# Fitting a nanobody to a Vibrio HPt domain-containing protein

The surface this nanobody covers is mostly helical, with a hydrophobic patch bordered by charged side chains and a short strand near the N terminus. It belongs to the target, an HPt domain-containing protein from Vibrio, of which the sequence below may be one domain.

Target sequence: MYEIDESVFLLVTGTSYQSELGIRFRQIAVRTLRQISDGLVQDKESNKELAHKIKGIALSFGANEIARICLKLEQYDAVIRAHLGKEILSNISNALICLIDV

Starting nanobody: EVQLVESGGGVVQPGGSLRLSCAASGFTSRINIMYWYRQAAGIERELIASIFRDRYTKYVDSVKGRFTISRDNSENTMYLQMNSLRAEDTGLYYCAAMSVQRTPGGRRTAYNYWGQGTLVTVSS

A model of the two together, with the target as the first chain:
Amino acid sequence: MYEIDESVFLLVTGTSYQSELGIRFRQIAVRTLRQISDGLVQDKESNKELAHKIKGIALSFGANEIARICLKLEQYDAVIRAHLGKEILSNISNALICLIDV
Amino acid sequence: EVQLVESGGGVVQPGGSLRLSCAASGFTSRINIMYWYRQAAGIERELIASIFRDRYTKYVDSVKGRFTISRDNSENTMYLQMNSLRAEDTGLYYCAAMSVQRTPGGRRTAYNYWGQGTLVTVSS
Repeated sequence: MYEIDESVFLLVTGTSYQSELGIRFRQIAVRTLRQISDGLVQDKESNKELAHKIKGIALSFGANEIARICLKLEQYDAVIRAHLGKEILSNISNALICLIDV
Repeated sequence: EVQLVESGGGVVQPGGSLRLSCAASGFTSRINIMYWYRQAAGIERELIASIFRDRYTKYVDSVKGRFTISRDNSENTMYLQMNSLRAEDTGLYYCAAMSVQRTPGGRRTAYNYWGQGTLVTVSS
């Protein structure tokens, strides 16, 4: 079960979820996640690089389970089948897009 | 909470077309993204297309230009138009959805739902 925490967002970014700056941060995060998802489809970056980017976004929003998955994908990149890694990355990036852009 | 029912699967010749439907019921106003997956015998399930509430769409390369995902939010139904079908498109096609709810403490939680699948056979 994936979740985000608005209180962590406030702590990390210094702004509330519904503020003008908070909305701007969320818009940029969603745009970045959609670009990451496109990169997975186009195979333009390694799974490790994409996991690192998703992890940074996940931590800013308190998405601790997603961040943990990203850490494992980075740590075990050499042994995880590339297709499985892409499927996991696609799922968690779509989850973050939906959680952030609600 | 959300139930998904696929329909439209069947047997078709190579080069033919099929249109799959996925009807959602329950708390459908919170569905943020809907997906089509497929699974051929002996192969891992593959995400093939997704569509967000704002109608942003994504496809895997193997179906781009042949398949079109769409959704009718007023009827809570997603479609997959499959054209120029090939033998390798044979498989069980699943609808999936993700909904998001606000939960106590300023949190938001994502829930995933799956249909039972509809069989597509492309046979020469």

All structures and effects on binding here are computed, reflecting how a structure prediction model judges the interface, and none is measured. Numbering runs sequentially along each chain, not by an antibody scheme. Residues belong to the binder unless marked as the target's.

The nanobody's three binding loops are CDR1, CDR2 and CDR3. Each variant is made from the running best, initially the starting nanobody, and its replacements carry forward only if it ranks higher.

## D to S at position 54, K to Q at 58, T to R at 109

Problem: What comes of removing two CDR2 charges and adding one to CDR3?

Solution: The variant ranks about the same. S54 gives up the salt bridge to target R34, while R109 forms one with target E3. Q58 keeps a hydrogen bond to target S37 and adds one to target N94. These changes may offset one another.

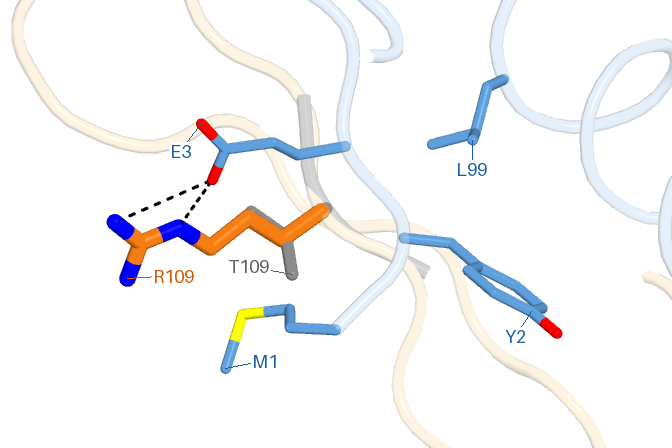
T to R at position 109 near target M1 and E3, with the old side chain gray, the new one orange and target residues blue. Only one of the repeated predictions is pictured each time, with dashes for its possible hydrogen bonds; the text counts only contacts that most of the models share.

## G to H at position 106, R to Y at 107

Problem: How do two ring-bearing side chains fare in CDR3?

Solution: They are predicted to be harmless, with no gain. H106 retains the backbone hydrogen bond to target E6, which needs no particular side chain. Y107 trades a salt bridge with target E3 for packing against it, and still rests on target D5.

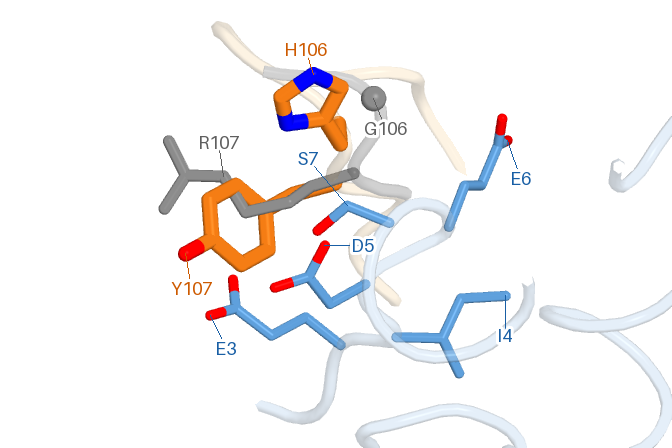
G to H at position 106 and R to Y at 107, along target E3 to S7.

## Y to E at position 56, K to S at 58

Problem: Does a more acidic CDR2 change the ranking?

Solution: The ranking holds level. E56 exchanges a hydrogen bond to target D38 for a salt bridge with target R34. That new charge pair may compensate for S58 losing the hydrogen bond to target S37.

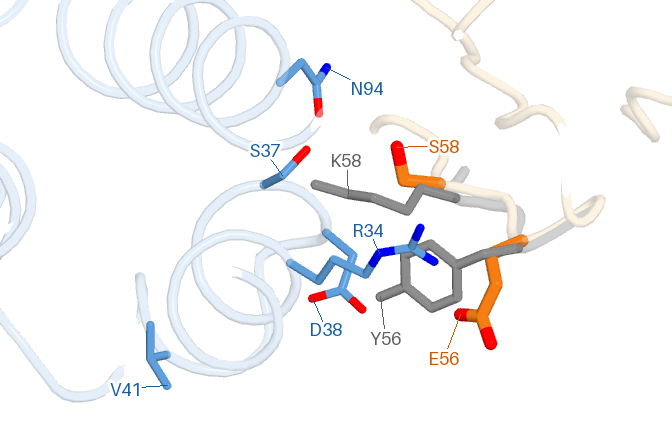
Y to E at position 56 and K to S at 58, beside target R34, S37 and D38.

## N to R at position 32, K to N at 58

Problem: What happens when CDR1 gains a positive charge and CDR2 loses one?

Solution: The variant ranks higher and becomes the running best. R32 still lies against target C98 and adds a salt bridge to target D101. N58 only grazes the surface where lysine made a hydrogen bond. The new bridge is a plausible cause, though neither replacement is tested alone.

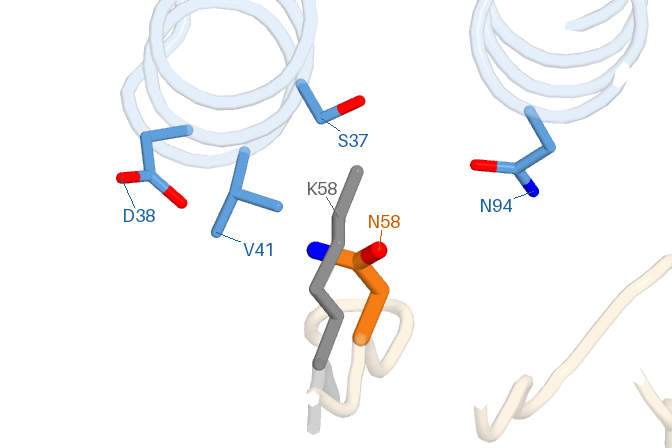
K to N at position 58, near target S37, D38 and N94.

## Y to G at position 35, Y to N at 56

Problem: What follows when tyrosines in CDR1 and CDR2 become smaller residues?

Solution: The result is a predicted loss. Y56 packs against target R34 and hydrogen-bonds to target D38, whereas N56 merely brushes the arginine. Y35 has little contact to lose, but glycine might loosen the nanobody's own fold.

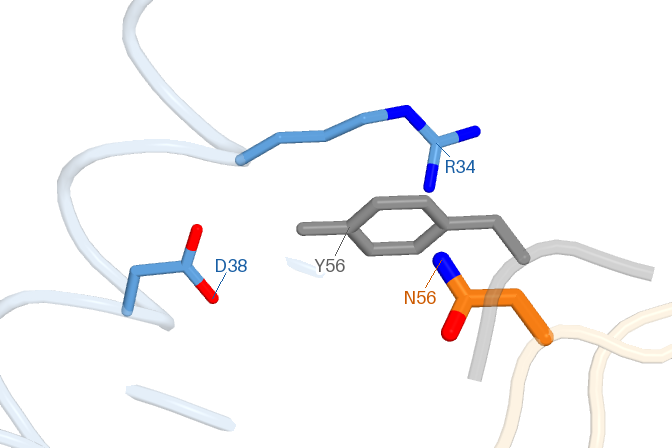
Y to N at position 56, beside target R34 and D38.

## I to N at position 33, R to I at 107

Problem: How does a more polar CDR1 combine with a more hydrophobic CDR3?

Solution: Predicted binding is about unchanged. N33 keeps contact with target C98 but not target N94. I107 loses a salt bridge to target D5 yet packs against target E3 and D5, again suggesting that this charge is dispensable.

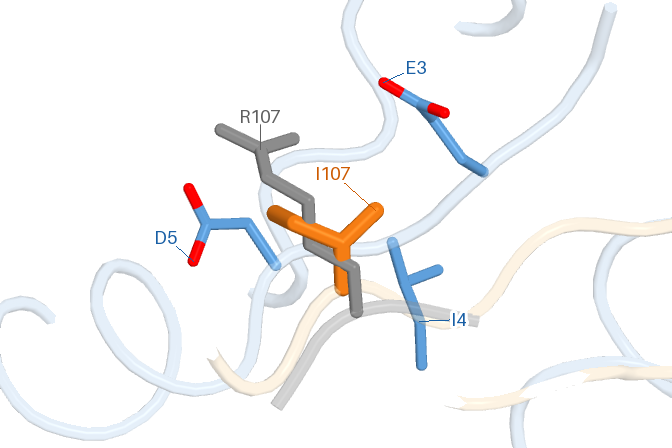
R to I at position 107, near target E3, I4 and D5.

## I to P at position 33, F to D at 52, R to G at 107

Problem: What do proline, aspartate and glycine do, one in each loop?

Solution: The variant ranks far lower. No reliable pose emerges, so its contacts cannot be read. In the running best, I33 and F52 both cover target N94 and C98, and F52 also meets target I97. Burying aspartate there would probably be costly, and proline or glycine could alter loop shape, but the effects cannot be separated.

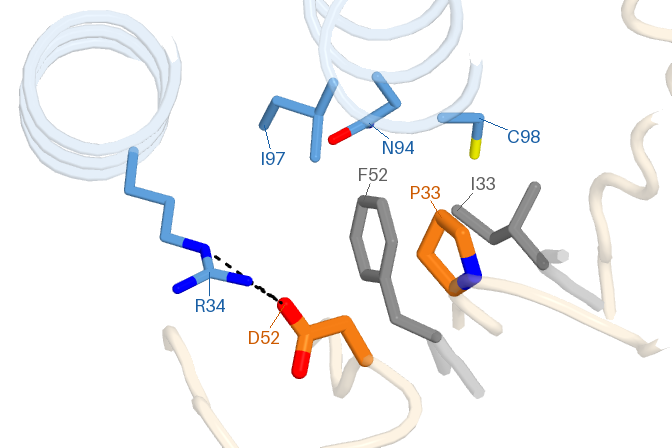
I to P at position 33 and F to D at 52, with target N94, I97 and C98.

## D to S at position 54, Y to E at 56

Problem: Does it matter where CDR2 carries its negative charge?

Solution: This variant comes out behind in the prediction. E56 takes over the salt bridge to target R34 from D54, but tyrosine's packing and its hydrogen bond to target D38 disappear. Each replacement is tolerated in an earlier combination, so giving up both original side chains may be the difficulty.

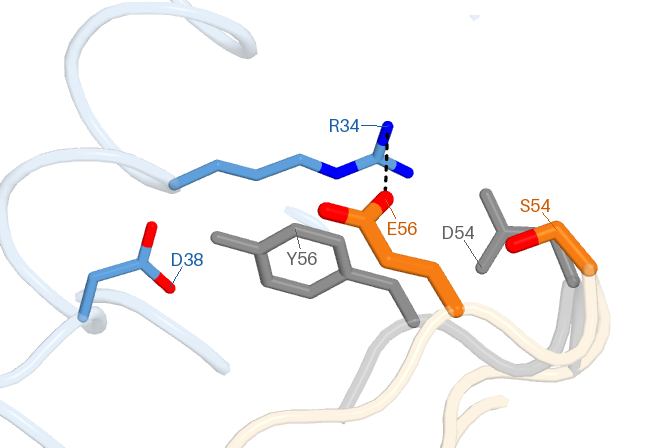
D to S at position 54 and Y to E at 56, beside target R34 and D38.

## N to Q at position 58, R to M at 108

Problem: What is the effect of a longer amide in CDR2 and a methionine in CDR3?

Solution: The pair is predicted to be harmless, and the running best stands. Q58 hydrogen-bonds to target S37 and N94. M108 loses hydrogen bonds to the backbone of target L99 and D101, but preserves the backbone pairing and packing with target I4. It also removes a positive charge near target R26, perhaps evening the balance.

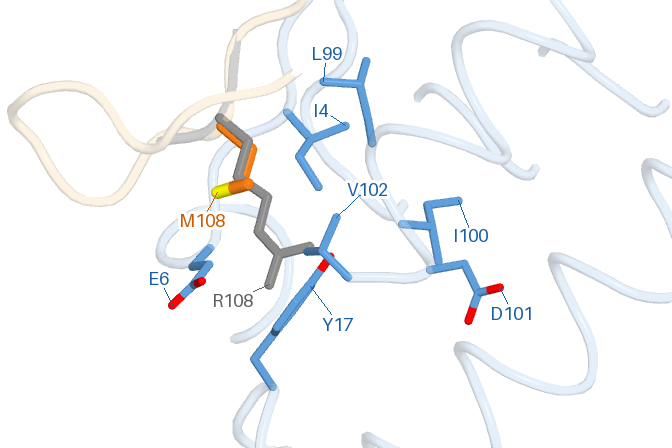
R to M at position 108, among target I4, Y17, L99 and V102.

## R to P at position 30, R to D at 32, T to I at 109

Problem: How does the binder fare without two CDR1 arginines, and with isoleucine in CDR3?

Solution: It ranks level with the running best. Position 30 has no stable contact either way. D32 loses the salt bridge to target D101, and I109 packs against target E3 without threonine's hydrogen bond. The contacts do not explain why these losses go unpenalized.

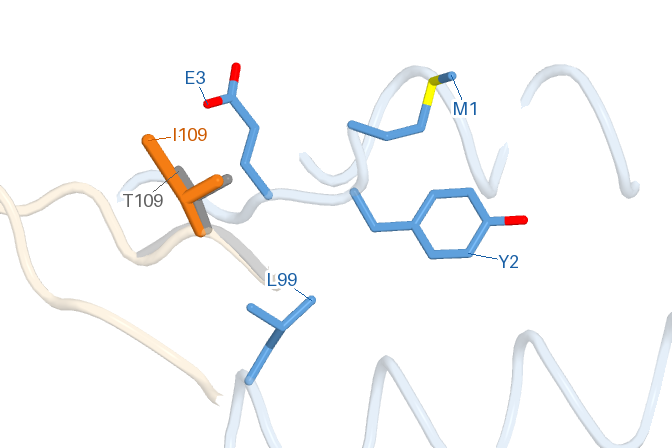
T to I at position 109, near target M1, Y2 and E3.

## Y to R at position 56, M to R at 98

Problem: What do added arginines in CDR2 and CDR3 bring?

Solution: They are predicted to diminish binding. R56 forms a salt bridge with target D38 but sits near the like charge of target R34. R98 hydrogen-bonds to target N91 and leaves target C98, while F52 loses its packing on target I97 and C98. The new polar contacts apparently fail to repay the hydrophobic ones.

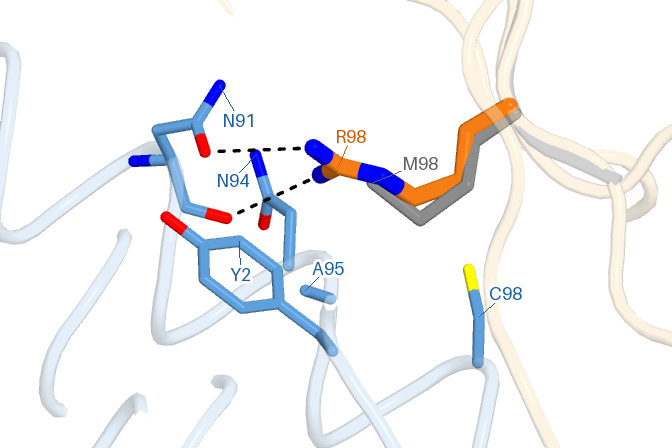
M to R at position 98, beside target N91, A95 and C98.

## I to M at position 33, A to L at 110

Problem: How do longer hydrophobic side chains fare in CDR1 and CDR3?

Solution: They bring a predicted gain, and both join the running best. M33 touches the same residues as isoleucine. L110 keeps the backbone hydrogen bond to target Y2 and extends its packing from target L99 to target Y2 and A95. Better filling of this hydrophobic corner may explain the gain, although several polar contacts also rearrange.

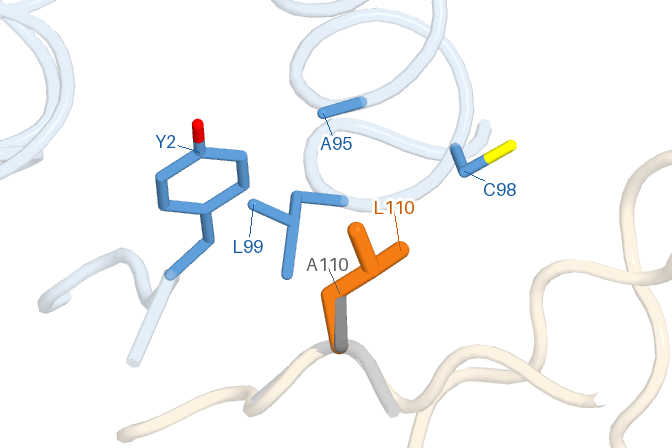
A to L at position 110, among target Y2, A95 and L99.

## R to F at position 32, R to L at 107, R to W at 108

Problem: What happens when three loop arginines become hydrophobic residues?

Solution: The predicted loss is large. F32 makes no lasting contact, and these positions lose their salt bridges to target D101, E3, D5 and E6. W108 keeps the backbone pairing, but L110 no longer packs against target Y2. Other variants tolerate losing each arginine, so the cumulative loss of charge or the new bulk may be responsible.

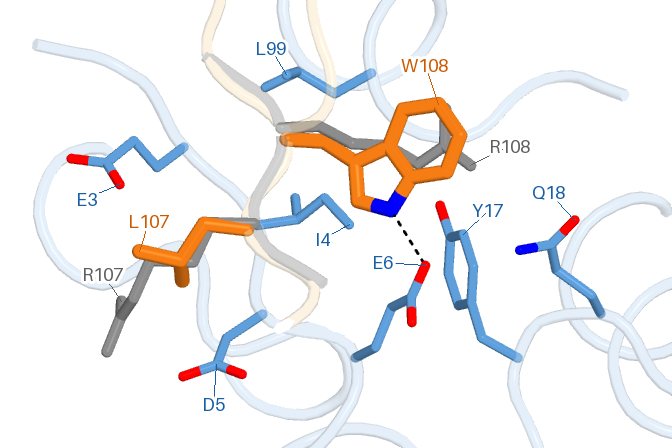
R to L at position 107 and R to W at 108, near target I4, D5, E6 and Y17.

## R to G at position 55, G to S at 105, T to I at 109

Problem: Do these three replacements around the rim of the site alter the ranking?

Solution: The variant comes out ahead in the prediction and is the new running best. Neither G55 nor S105 holds a target contact, and I109 stays on target M1 while losing a hydrogen bond. Nearby, D54 regains its salt bridge to target R34 and Y56 its hydrogen bond to target D38. The benefit may be indirect, perhaps through glycine letting CDR2 settle.

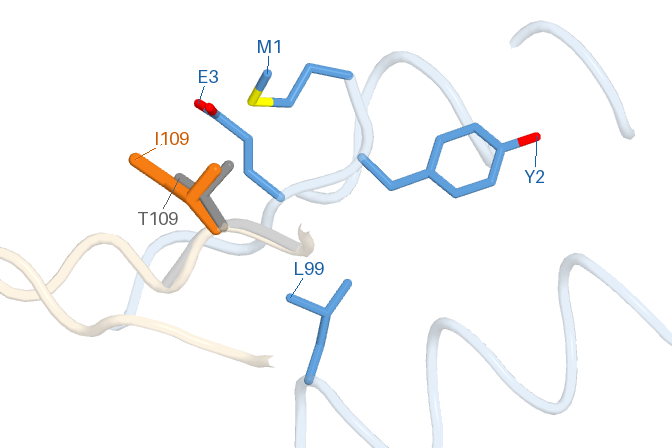
T to I at position 109, beside target M1, E3 and L99.

## M to S at position 33, N to Y at 58

Problem: What comes of shrinking a CDR1 side chain and enlarging one in CDR2?

Solution: The prediction shows neither gain nor loss. S33 only skims target C98, and Y58 swaps hydrogen bonds to target S37 and D38 for packing on target V41. Y35 now rests against target N94, possibly covering for methionine.

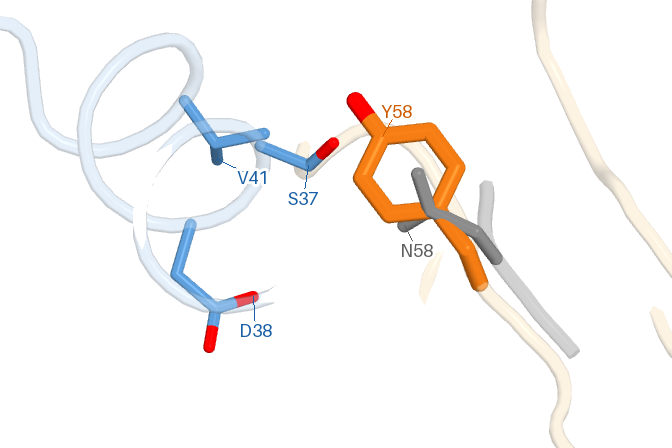
N to Y at position 58, near target S37, D38 and V41.

## R to D at position 32, N to T at 58

Problem: How does a CDR1 charge reversal combine with threonine in CDR2?

Solution: The combination is predicted to be harmful. D32 loses the salt bridge to target D101, and T58 loses the hydrogen bonds to target S37 and D38. Since D32 is tolerated in an earlier variant, its cost may depend on its surroundings, or T58 may account for the drop.

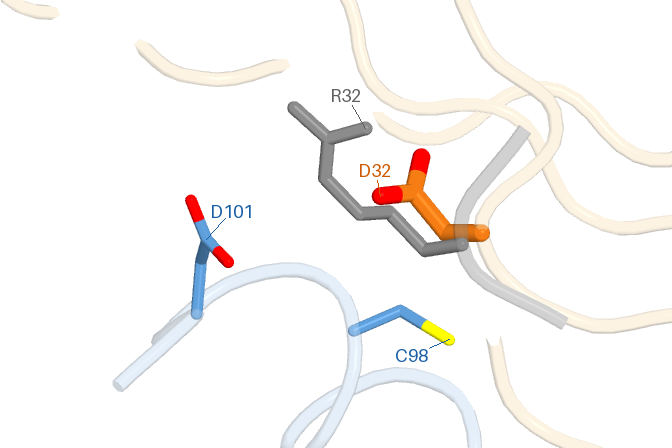
R to D at position 32, beside target C98 and D101.

## R to D at position 32, N to Q at 58, L to A at 110

Problem: What if that reversal comes with glutamine in CDR2 and the original alanine in CDR3?

Solution: The variant ranks lower. Q58 hydrogen-bonds to target S37, D38 and N94, and R30 picks up the salt bridge to target D101 that position 32 drops. A110, however, gives up packing on target Y2 and A95. This fits a useful role for leucine without isolating it.

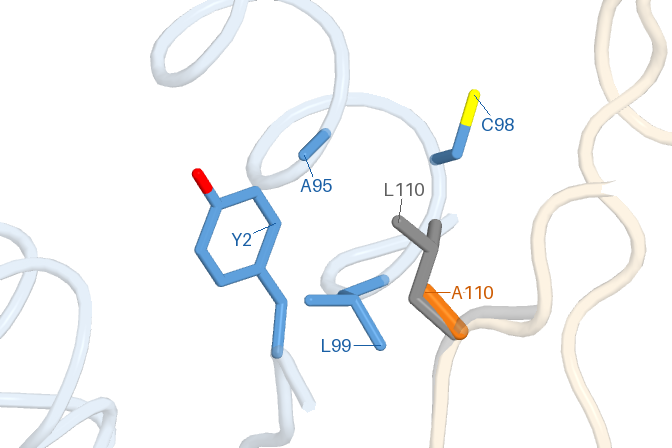
L to A at position 110, among target Y2, A95 and L99.

## I to N at position 109, L to Y at 110

Problem: How do an amide and an aromatic ring fare side by side in CDR3?

Solution: The variant falls far behind in the prediction. N109 leaves target M1, Y110 keeps leucine's partners, and both Y56 and N58 lose hydrogen bonds to target D38. Tyrosine may be too bulky for this corner and nudge the binder, though the contacts only partly explain so large a loss.

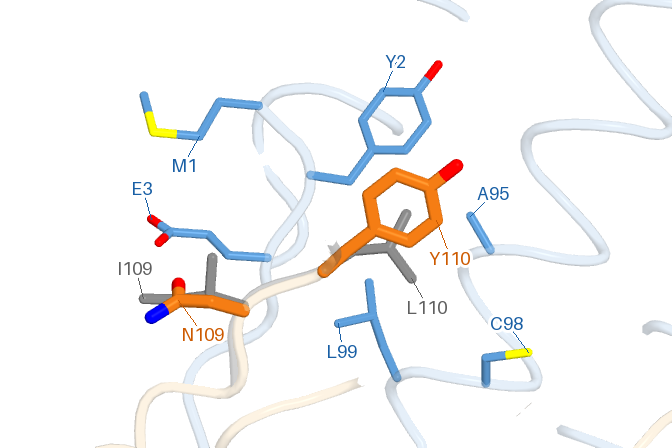
I to N at position 109 and L to Y at 110, near target M1, Y2, A95 and L99.

## G to R at position 106, R to Q at 108, Y to H at 111

Problem: What follows from moving an arginine earlier in CDR3 and adding histidine?

Solution: Binding is predicted to diminish sharply. The pose shifts, and the backbone hydrogen bonds to target E6 and I4 pass from positions 106 and 108 to 105 and 107. R106 forms salt bridges with target E3 and D5, but CDR2 loses its hydrogen bonds to target D38. Position 111 has no steady partner before or after. The one-residue slip probably disturbs the wider fit.

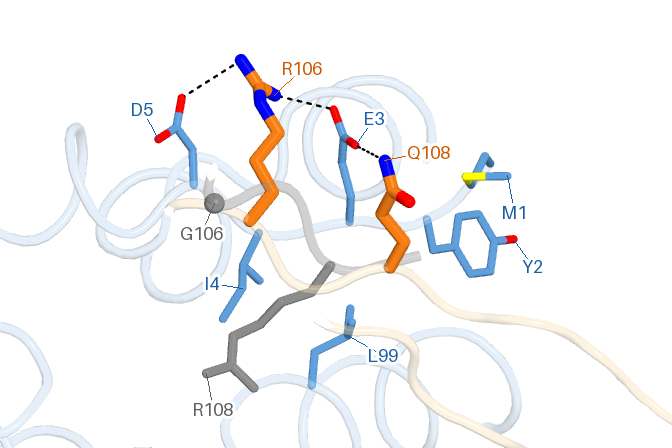
G to R at position 106 and R to Q at 108, with the old binder laid onto the new pose near target M1, E3, I4 and D5.

## The resulting nanobody

The overall best ranks far higher than the start and has a confidently predicted interface. It carries N to R at position 32, I to M at 33, R to G at 55, K to N at 58, G to S at 105, T to I at 109 and A to L at 110.

Final sequence: EVQLVESGGGVVQPGGSLRLSCAASGFTSRIRMMYWYRQAAGIERELIASIFRDGYTNYVDSVKGRFTISRDNSENTMYLQMNSLRAEDTGLYYCAAMSVQRTPSGRRILYNYWGQGTLVTVSS

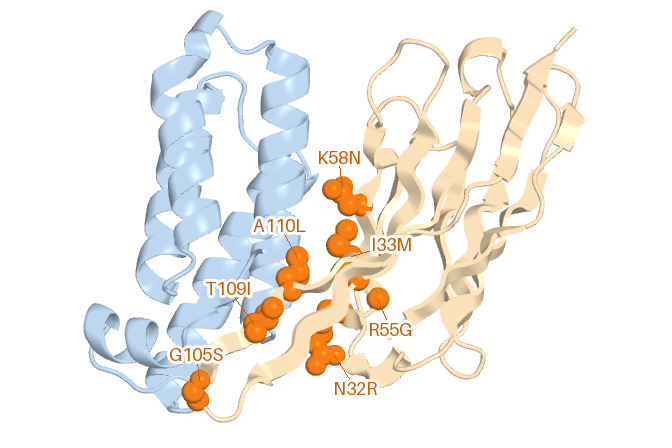
The whole final complex, with the target pale blue, the binder pale orange and side chains that differ from the start as orange spheres.

## What this target wants from a binder

The predictions favor hydrophobic cover over target A95, I97, C98 and L99, supplied by F52, M98, V100 and L110. Leucine appears a better size at 110 than alanine or tyrosine, while position 33 tolerates small polar residues.

They also favor a CDR3 whose backbone at 106, 108 and 110 pairs with target E6, I4 and Y2. Arginines at 32, 107 and 108 complement the acidic border, although each can be lost in some setting. In CDR2, D54 and Y56 suit target R34 and D38, and position 58 accepts several side chains.

The predictions argue against charges at 52 or 98, replacing D54 and Y56 together, making all three of those arginines hydrophobic, and shifting the CDR3 pairing. Every variant combines replacements, so these preferences for individual positions remain inferences.